A Designed Minibinder Against Ribonuclease VapC

The target is ribonuclease VapC from Pseudonocardiaceae.

Target sequence: MIVVDAGVLIAHFDRTEVHHERATRLLLATGDEPLRMGALTMAEVLVGPCKTGTEDTVRRAMDQLGLQVVGLSSSQVAALAGLRATTGLPMPDCCSLLTAETYGAKLATFDDRLMRIAAVRAVHVLS

Starting design, a minibinder of 63 residues: MSEEEEERILKEIMEEIIEEALENDLSPDEIVEALKRKMEEHGIPFDLYDAVVLVRVVRRRRQ

Predicted structure:
Amino acid sequence: MIVVDAGVLIAHFDRTEVHHERATRLLLATGDEPLRMGALTMAEVLVGPCKTGTEDTVRRAMDQLGLQVVGLSSSQVAALAGLRATTGLPMPDCCSLLTAETYGAKLATFDDRLMRIAAVRAVHVLS
Amino acid sequence: MSEEEEERILKEIMEEIIEEALENDLSPDEIVEALKRKMEEHGIPFDLYDAVVLVRVVRRRRQ
């Protein structure tokens, strides 16, 4: 199981992104594993498409990947706040990390700080 | 070649490879090489993005 952050998915869908090829090769190399994303992370990815009227196109591309959205429960609010407080990571990164921990998943990210913090917390990082 | 015709040809190529991959239990690498070969035969540039879609579609159909 792979949890992807917003940066990896955005890079895969946009050929002009500096990490486009890197993201696409990562998704190819892990093609044998289920792909997941947190609901808040998905909302972050969709902000731009909503502004440009391309949300339906982006959703269809996500369906082709087999990307499944997963939610955090209200019981996880304290854990999420604790991550933010102890790590200093941006809230979207805390959400991605907590989602990976919750599902025992590998975390796909290109952010160096998120990679290091995830590794300290025994989350397998893909980059 | 029109963009619409290119998309139609790509769809046909992908369906052919999916059938072959399911029948012959092709690996991800074999699926990628089959896509490269078929796209070259039709004069369509190979795109790694299409390889990702194809590999993941085959995985889901094997469940």

Every structure described here, and every verdict on whether a mutation strengthened or weakened binding, was computed, not measured.

The first design carried the mutation L48D. L48 sits on the binder's third helix, where its side chain packed against T24, R25 and L28 of the target. The design ranked far worse than the starting design, which remained the reference. The model no longer placed the binder with confidence, so no new contacts can be read for D48. A likely reason is that aspartate puts a negative charge where a greasy side chain had rested against L28; the nearby positive charge of the target's R25 evidently did not make up for it in the prediction.

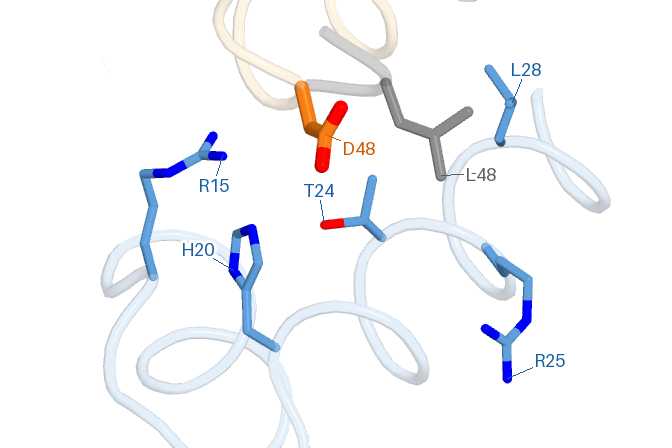
L48D on the binder's third helix, with the old side chain in gray, the new one in orange and the target's R15, H20, T24, R25 and L28 in blue. These views use one predicted model apiece and draw its polar contacts as dashes; the text counts only contacts that most of the models share.

The next design changed the same position in another way, with L48F. The leucine being replaced was again the one lying against the target's T24, R25 and L28. This mutation is expected to hurt binding, though less severely than the aspartate did, and the reference stayed as it was. Here too the predicted placement was too uncertain for the contacts of F48 to be described. Phenylalanine is as nonpolar as leucine, so polarity is not the obvious problem; its larger, flat ring may simply be a poor fit for the space that leucine filled.

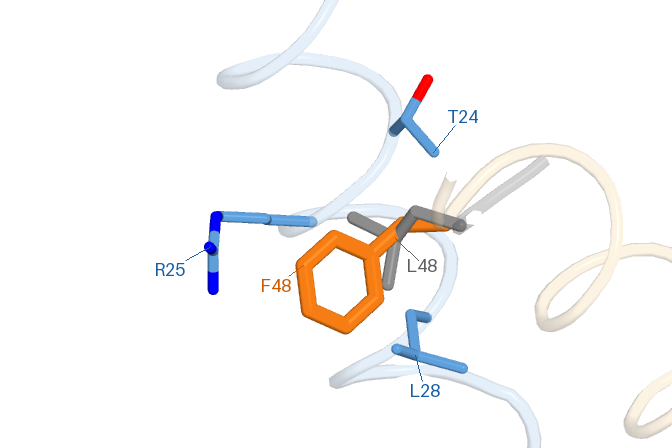
L48F on the binder's third helix, beside T24, R25 and L28 of the target.

R60Q came next, near the end of the third helix. In the reference, the side chain of R60 hydrogen-bonded to the backbone of the target's D63 and Q64 and packed against G66. With glutamine in its place, the design ranked better, and R60Q was carried forward into the new reference. Q60 kept the same set of contacts, and the binder's V57, one helical turn earlier, gained a contact with the target's Q64. That small gain may not account for the whole improvement. One plausible reading is that a neutral, polar side chain is enough to meet backbone groups here, and that it avoids adding another positive charge to a stretch already holding R59, R61 and R62.

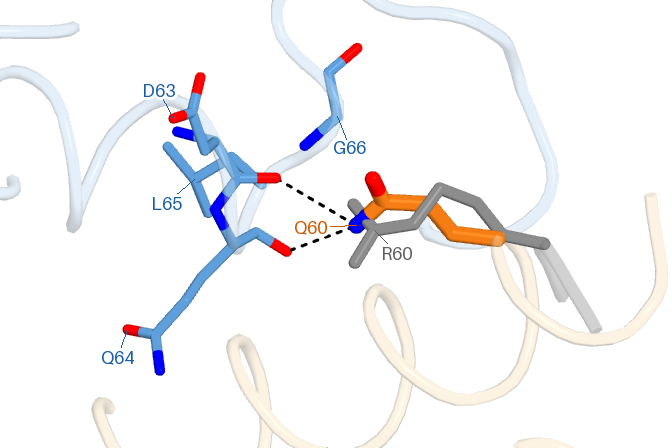
R60Q near the end of the binder's third helix, beside D63, Q64, L65 and G66 of the target.

The following design carried V32I. V32 lies on the binder's second helix and had packed against the target's L28. The mutated design was a far poorer predicted binder, and the reference did not change. No trustworthy placement came out of the modelling, so what I32 would touch is unknown. The two residues are both nonpolar and differ by a single carbon, which makes the size of the loss surprising. The extra bulk may be hard to accommodate, but the contacts do not settle the matter.

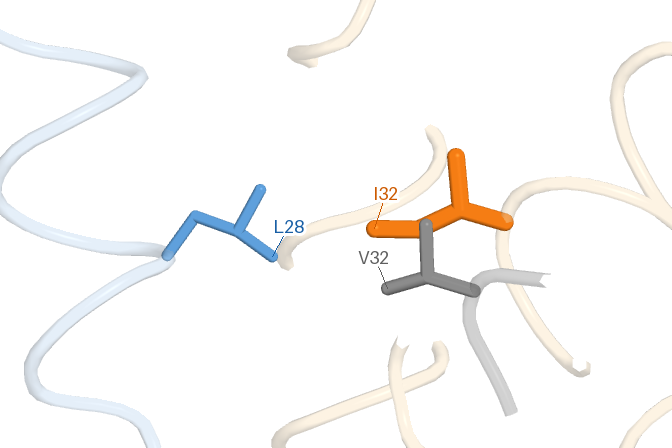
V32I on the binder's second helix, beside L28 of the target.

D29E altered a residue near the start of the second helix. D29 had no lasting contact with the target. The modelled interaction was essentially unchanged in strength, and D29 was kept in the reference. E29 made no lasting contact either. The mutation preserves the negative charge and lengthens the side chain slightly, at a place where the target is out of reach, so a neutral result is unsurprising.

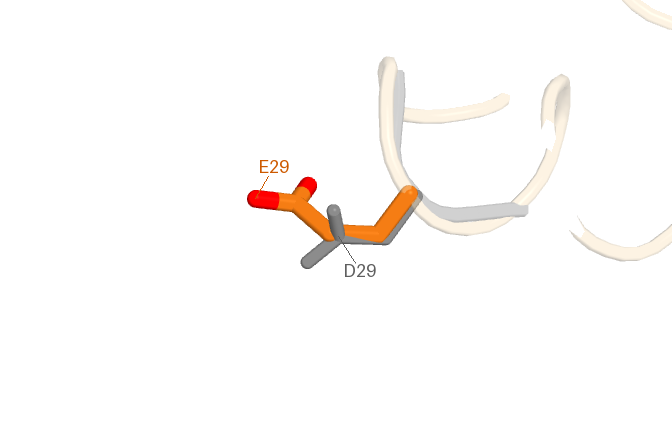
D29E near the start of the binder's second helix, where no target residue is close enough to be drawn.

The next design held D47R, in the loop just before the third helix. D47 had formed a salt bridge with R15 of the target, its negative charge paired with a positive one. The mutation is predicted to destabilize the complex, and the reference kept its aspartate. In the model, R47 sat close to the target's R15. Replacing an attractive pair of charges with two positive charges that repel each other is the probable cause.

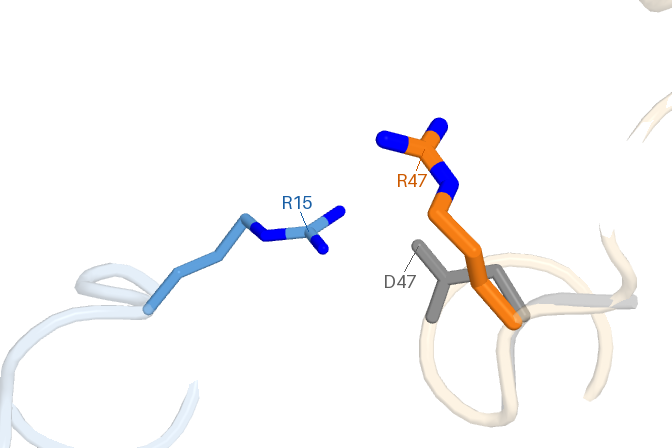
D47R in the loop before the binder's third helix, beside R15 of the target.

R59I followed, on the third helix. In the reference, R59 hydrogen-bonded to the backbone of the target's D32 and packed against D32 and P34. The design with isoleucine ranked worse, so R59 stayed. I59 still packed against D32, but the hydrogen bond and the contact with P34 were gone. Isoleucine is shorter than arginine and its side chain cannot form hydrogen bonds, which probably explains the loss.

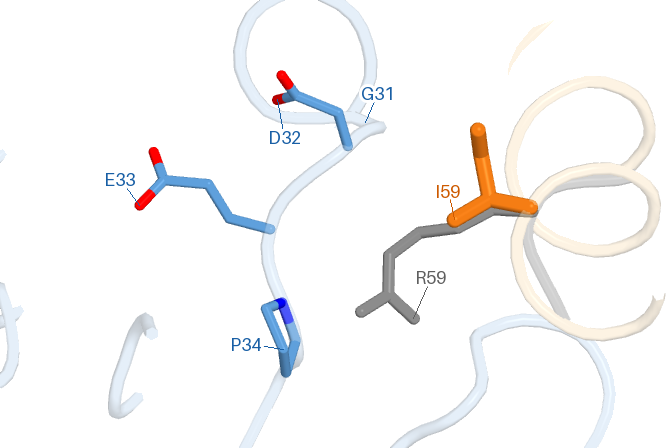
R59I on the binder's third helix, beside G31, D32, E33 and P34 of the target.

P28K changed a residue at the beginning of the second helix. P28 had made no lasting contact with the target. The mutation is expected to help binding, and it was carried forward, so the reference now held R60Q/P28K. The side chain of K28 hydrogen-bonded to the backbone of the target's L28 and A29 and packed against D32. Proline's side chain is a compact, nonpolar ring, whereas lysine's is long and ends in a charged group that can hydrogen-bond; the improvement plausibly comes from that added reach and polarity.

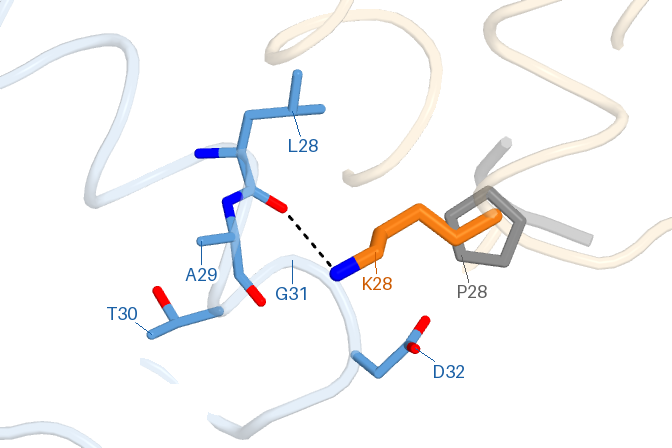
P28K at the beginning of the binder's second helix, beside L28, A29, T30, G31 and D32 of the target.

D25N was made in the loop ahead of the second helix. D25 did not touch the target in any lasting way. The predicted binding held level, and the reference was left alone. N25 made no lasting contact of its own. Elsewhere, the binder's K28 lost its packing against the target's D32, yet the ranking did not move, which hints that this particular contact matters little by itself. Removing a negative charge this far from the target appears to be of small consequence.

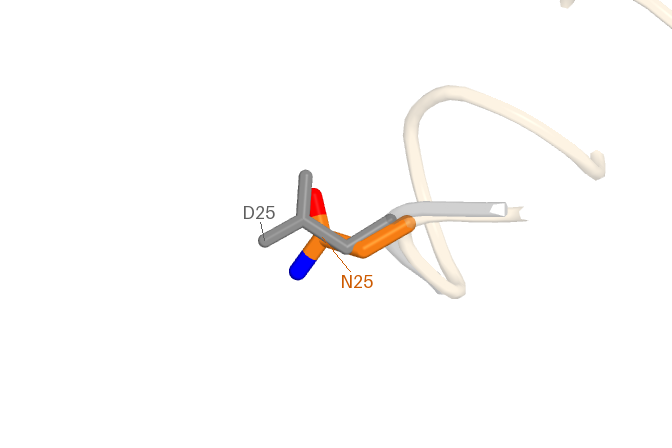
D25N in the loop ahead of the binder's second helix, where no target residue is close enough to be drawn.

K36E reversed a charge further along the second helix. K36 had no lasting contact with the target. The design ranked about level with the reference, which kept its lysine. E36 stayed clear of the target as well. There were losses at a distance: K28 no longer packed against the target's D32, and R56 no longer packed against L35. Neither shift altered the predicted outcome noticeably. Even a full reversal of charge seems tolerable at this position, probably because nothing on the target is near enough to feel it strongly.

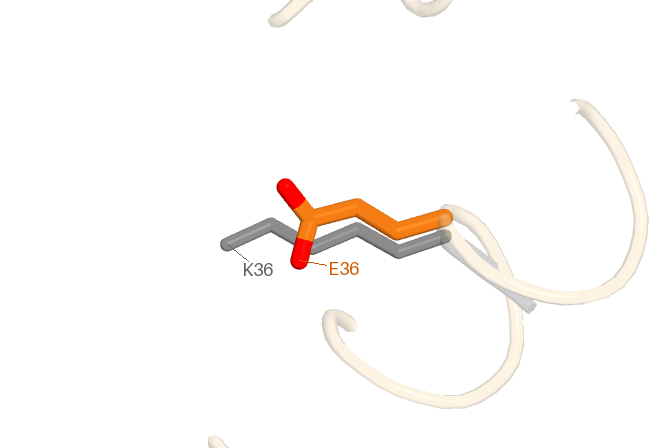
K36E on the binder's second helix, where no target residue is close enough to be drawn.

V57L was a change on the third helix. V57 made only a slight contact with the target's Q64. No meaningful difference in predicted binding resulted, and valine remained in the reference. L57 grazed Q64 much as valine had, while the contact between the binder's K28 and the target's D32 was again absent. Both side chains are nonpolar and similar in size, and at the margin of the interface the additional carbon seems to bring little.

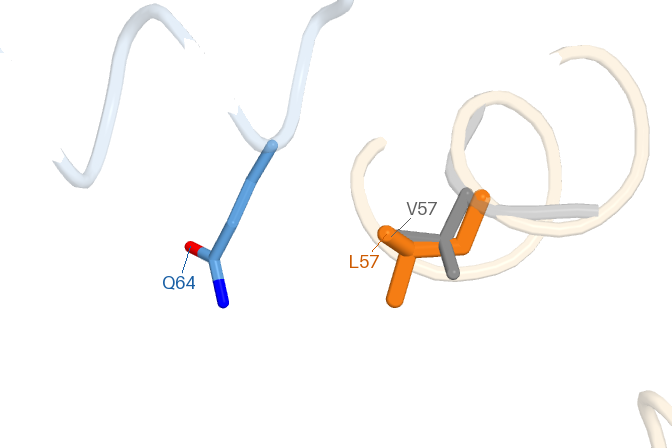
V57L on the binder's third helix, beside Q64 of the target.

E12R placed a positive charge on the first helix in exchange for a negative one. E12 had no lasting contact with the target. The computed ranking was practically unchanged, so the reference stood. R12 found no lasting contact either. Although arginine is longer and oppositely charged, this position appears too remote from the target for those differences to count.

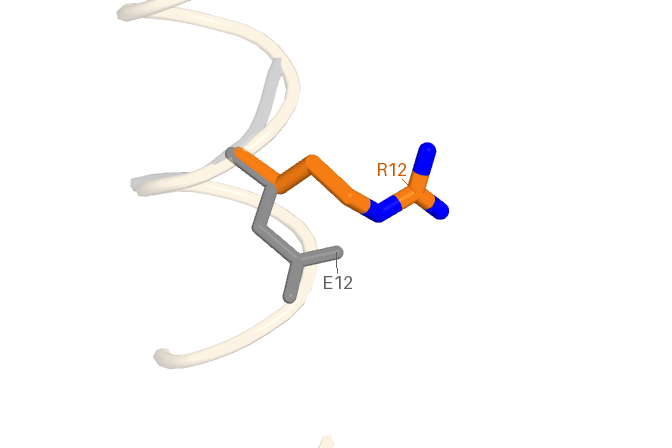
E12R on the binder's first helix, where no target residue is close enough to be drawn.

E15R made the same exchange slightly further along the first helix. The binder's E15 likewise had no lasting contact with the target. The complex was predicted to be about as stable as before, and the glutamate was retained. The new arginine also stayed out of contact. Distance again offers the simplest explanation.

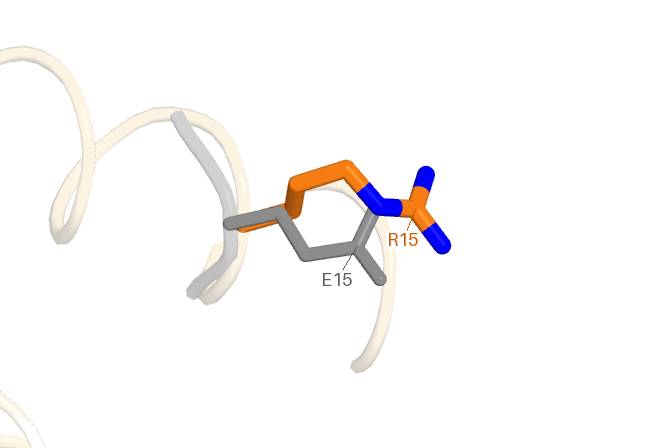
E15R on the binder's first helix, where no target residue is close enough to be drawn.

L48V returned to the third helix, where L48 packed against the target's T24, R25 and L28. The design was predicted to bind about as well as the reference, which kept leucine. V48 packed against the same target residues. Valine is smaller than leucine but equally nonpolar, and it seems to preserve what this contact needs.

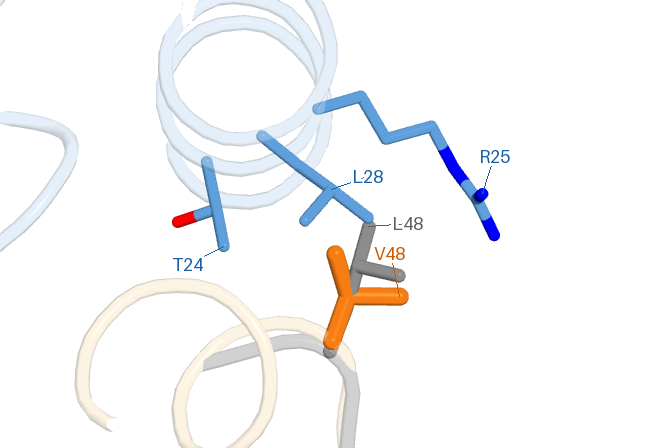
L48V on the binder's third helix, beside T24, R25 and L28 of the target.

Q60R put back the residue of the starting design, now with K28 present. Q60 hydrogen-bonded to the backbone of the target's D63 and Q64 and packed against G66. The modelled interaction became weaker, and glutamine was kept. R60 retained the hydrogen bond to the backbone of D63 but lost the one to Q64 and the packing against G66. As before, an added positive charge beside the binder's other arginines may be unfavorable, while neutral glutamine can still satisfy the backbone.

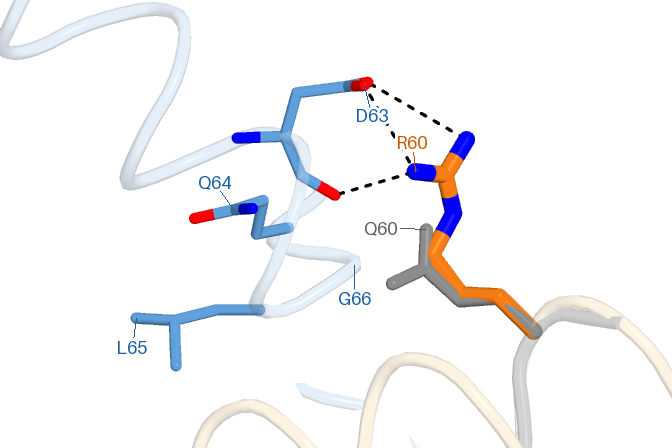
Q60R near the end of the binder's third helix, beside D63, Q64, L65 and G66 of the target.

K28E changed the beginning of the second helix. K28 hydrogen-bonded to the backbone of the target's L28 and A29 and packed against D32. This design ranked far worse, and the reference held on to its lysine. The binder could no longer be placed with confidence, so the contacts of E28 are unknown. Glutamate swaps a positive charge for a negative one near the target's negatively charged D32, and repulsion there is a reasonable suspicion.

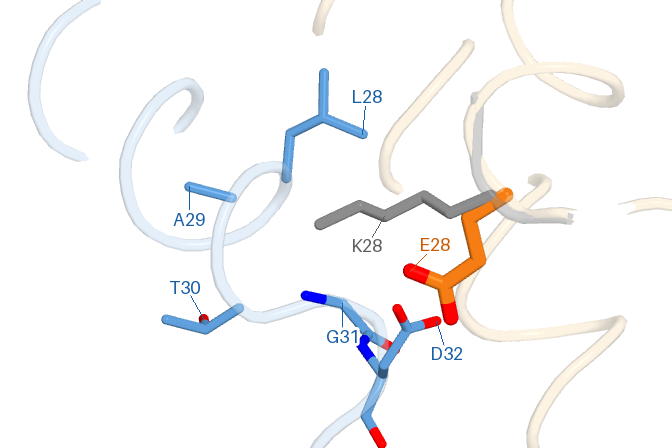
K28E at the beginning of the binder's second helix, laid onto the earlier design's pose, beside L28, A29, T30, G31 and D32 of the target.

The best design overall was therefore the starting sequence with P28K/R60Q, and it ranked far better than the start.

Best design: MSEEEEERILKEIMEEIIEEALENDLSKDEIVEALKRKMEEHGIPFDLYDAVVLVRVVRQRRQ

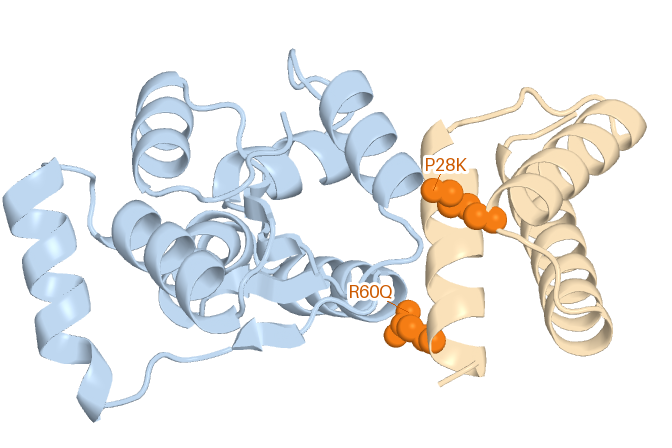
The whole complex, with the target in pale blue, the binder in pale orange and the side chains that differ from the starting design, K28 and Q60, as orange spheres.

The predictions favor a binder whose third helix carries most of the interface. Its nonpolar side chains lie against the target's helices: L48 on T24, R25 and L28, and V52 on H12, T24, L27 and L28, with A51 and V55 also reaching L28. Position 48 calls for a medium-sized aliphatic residue. Leucine and valine ranked alike, whereas phenylalanine was worse and aspartate far worse. Y49 offers an aromatic surface to H12 and F13, but it was never varied, so its importance, like that of V52, is inferred from contacts alone.

Around this nonpolar patch, the model favors polar side chains that meet the target's exposed backbone. R59 does so at D32, and isoleucine was a poorer substitute. R56 does so at T30 and E33, though no replacement was tried. At position 60, neutral glutamine ranked above arginine in both comparisons. At position 28, lysine outranked both proline and glutamate, and its hydrogen bonds to the backbone of L28 and A29 look more important than its packing on D32, which came and went without changing the ranking.

Charge should be matched to the neighborhood. A negative residue at position 47 suits the target's R15, and a positive one there is best avoided, as is a negative one at position 28. V32 is best left as valine, although the reason isoleucine fared so badly remains unclear. Positions 12, 15, 25, 29 and 36 had no lasting contact with the target, and the single changes tried there made little difference, so they appear to offer freedom to adjust other properties of the protein but little direct leverage on binding.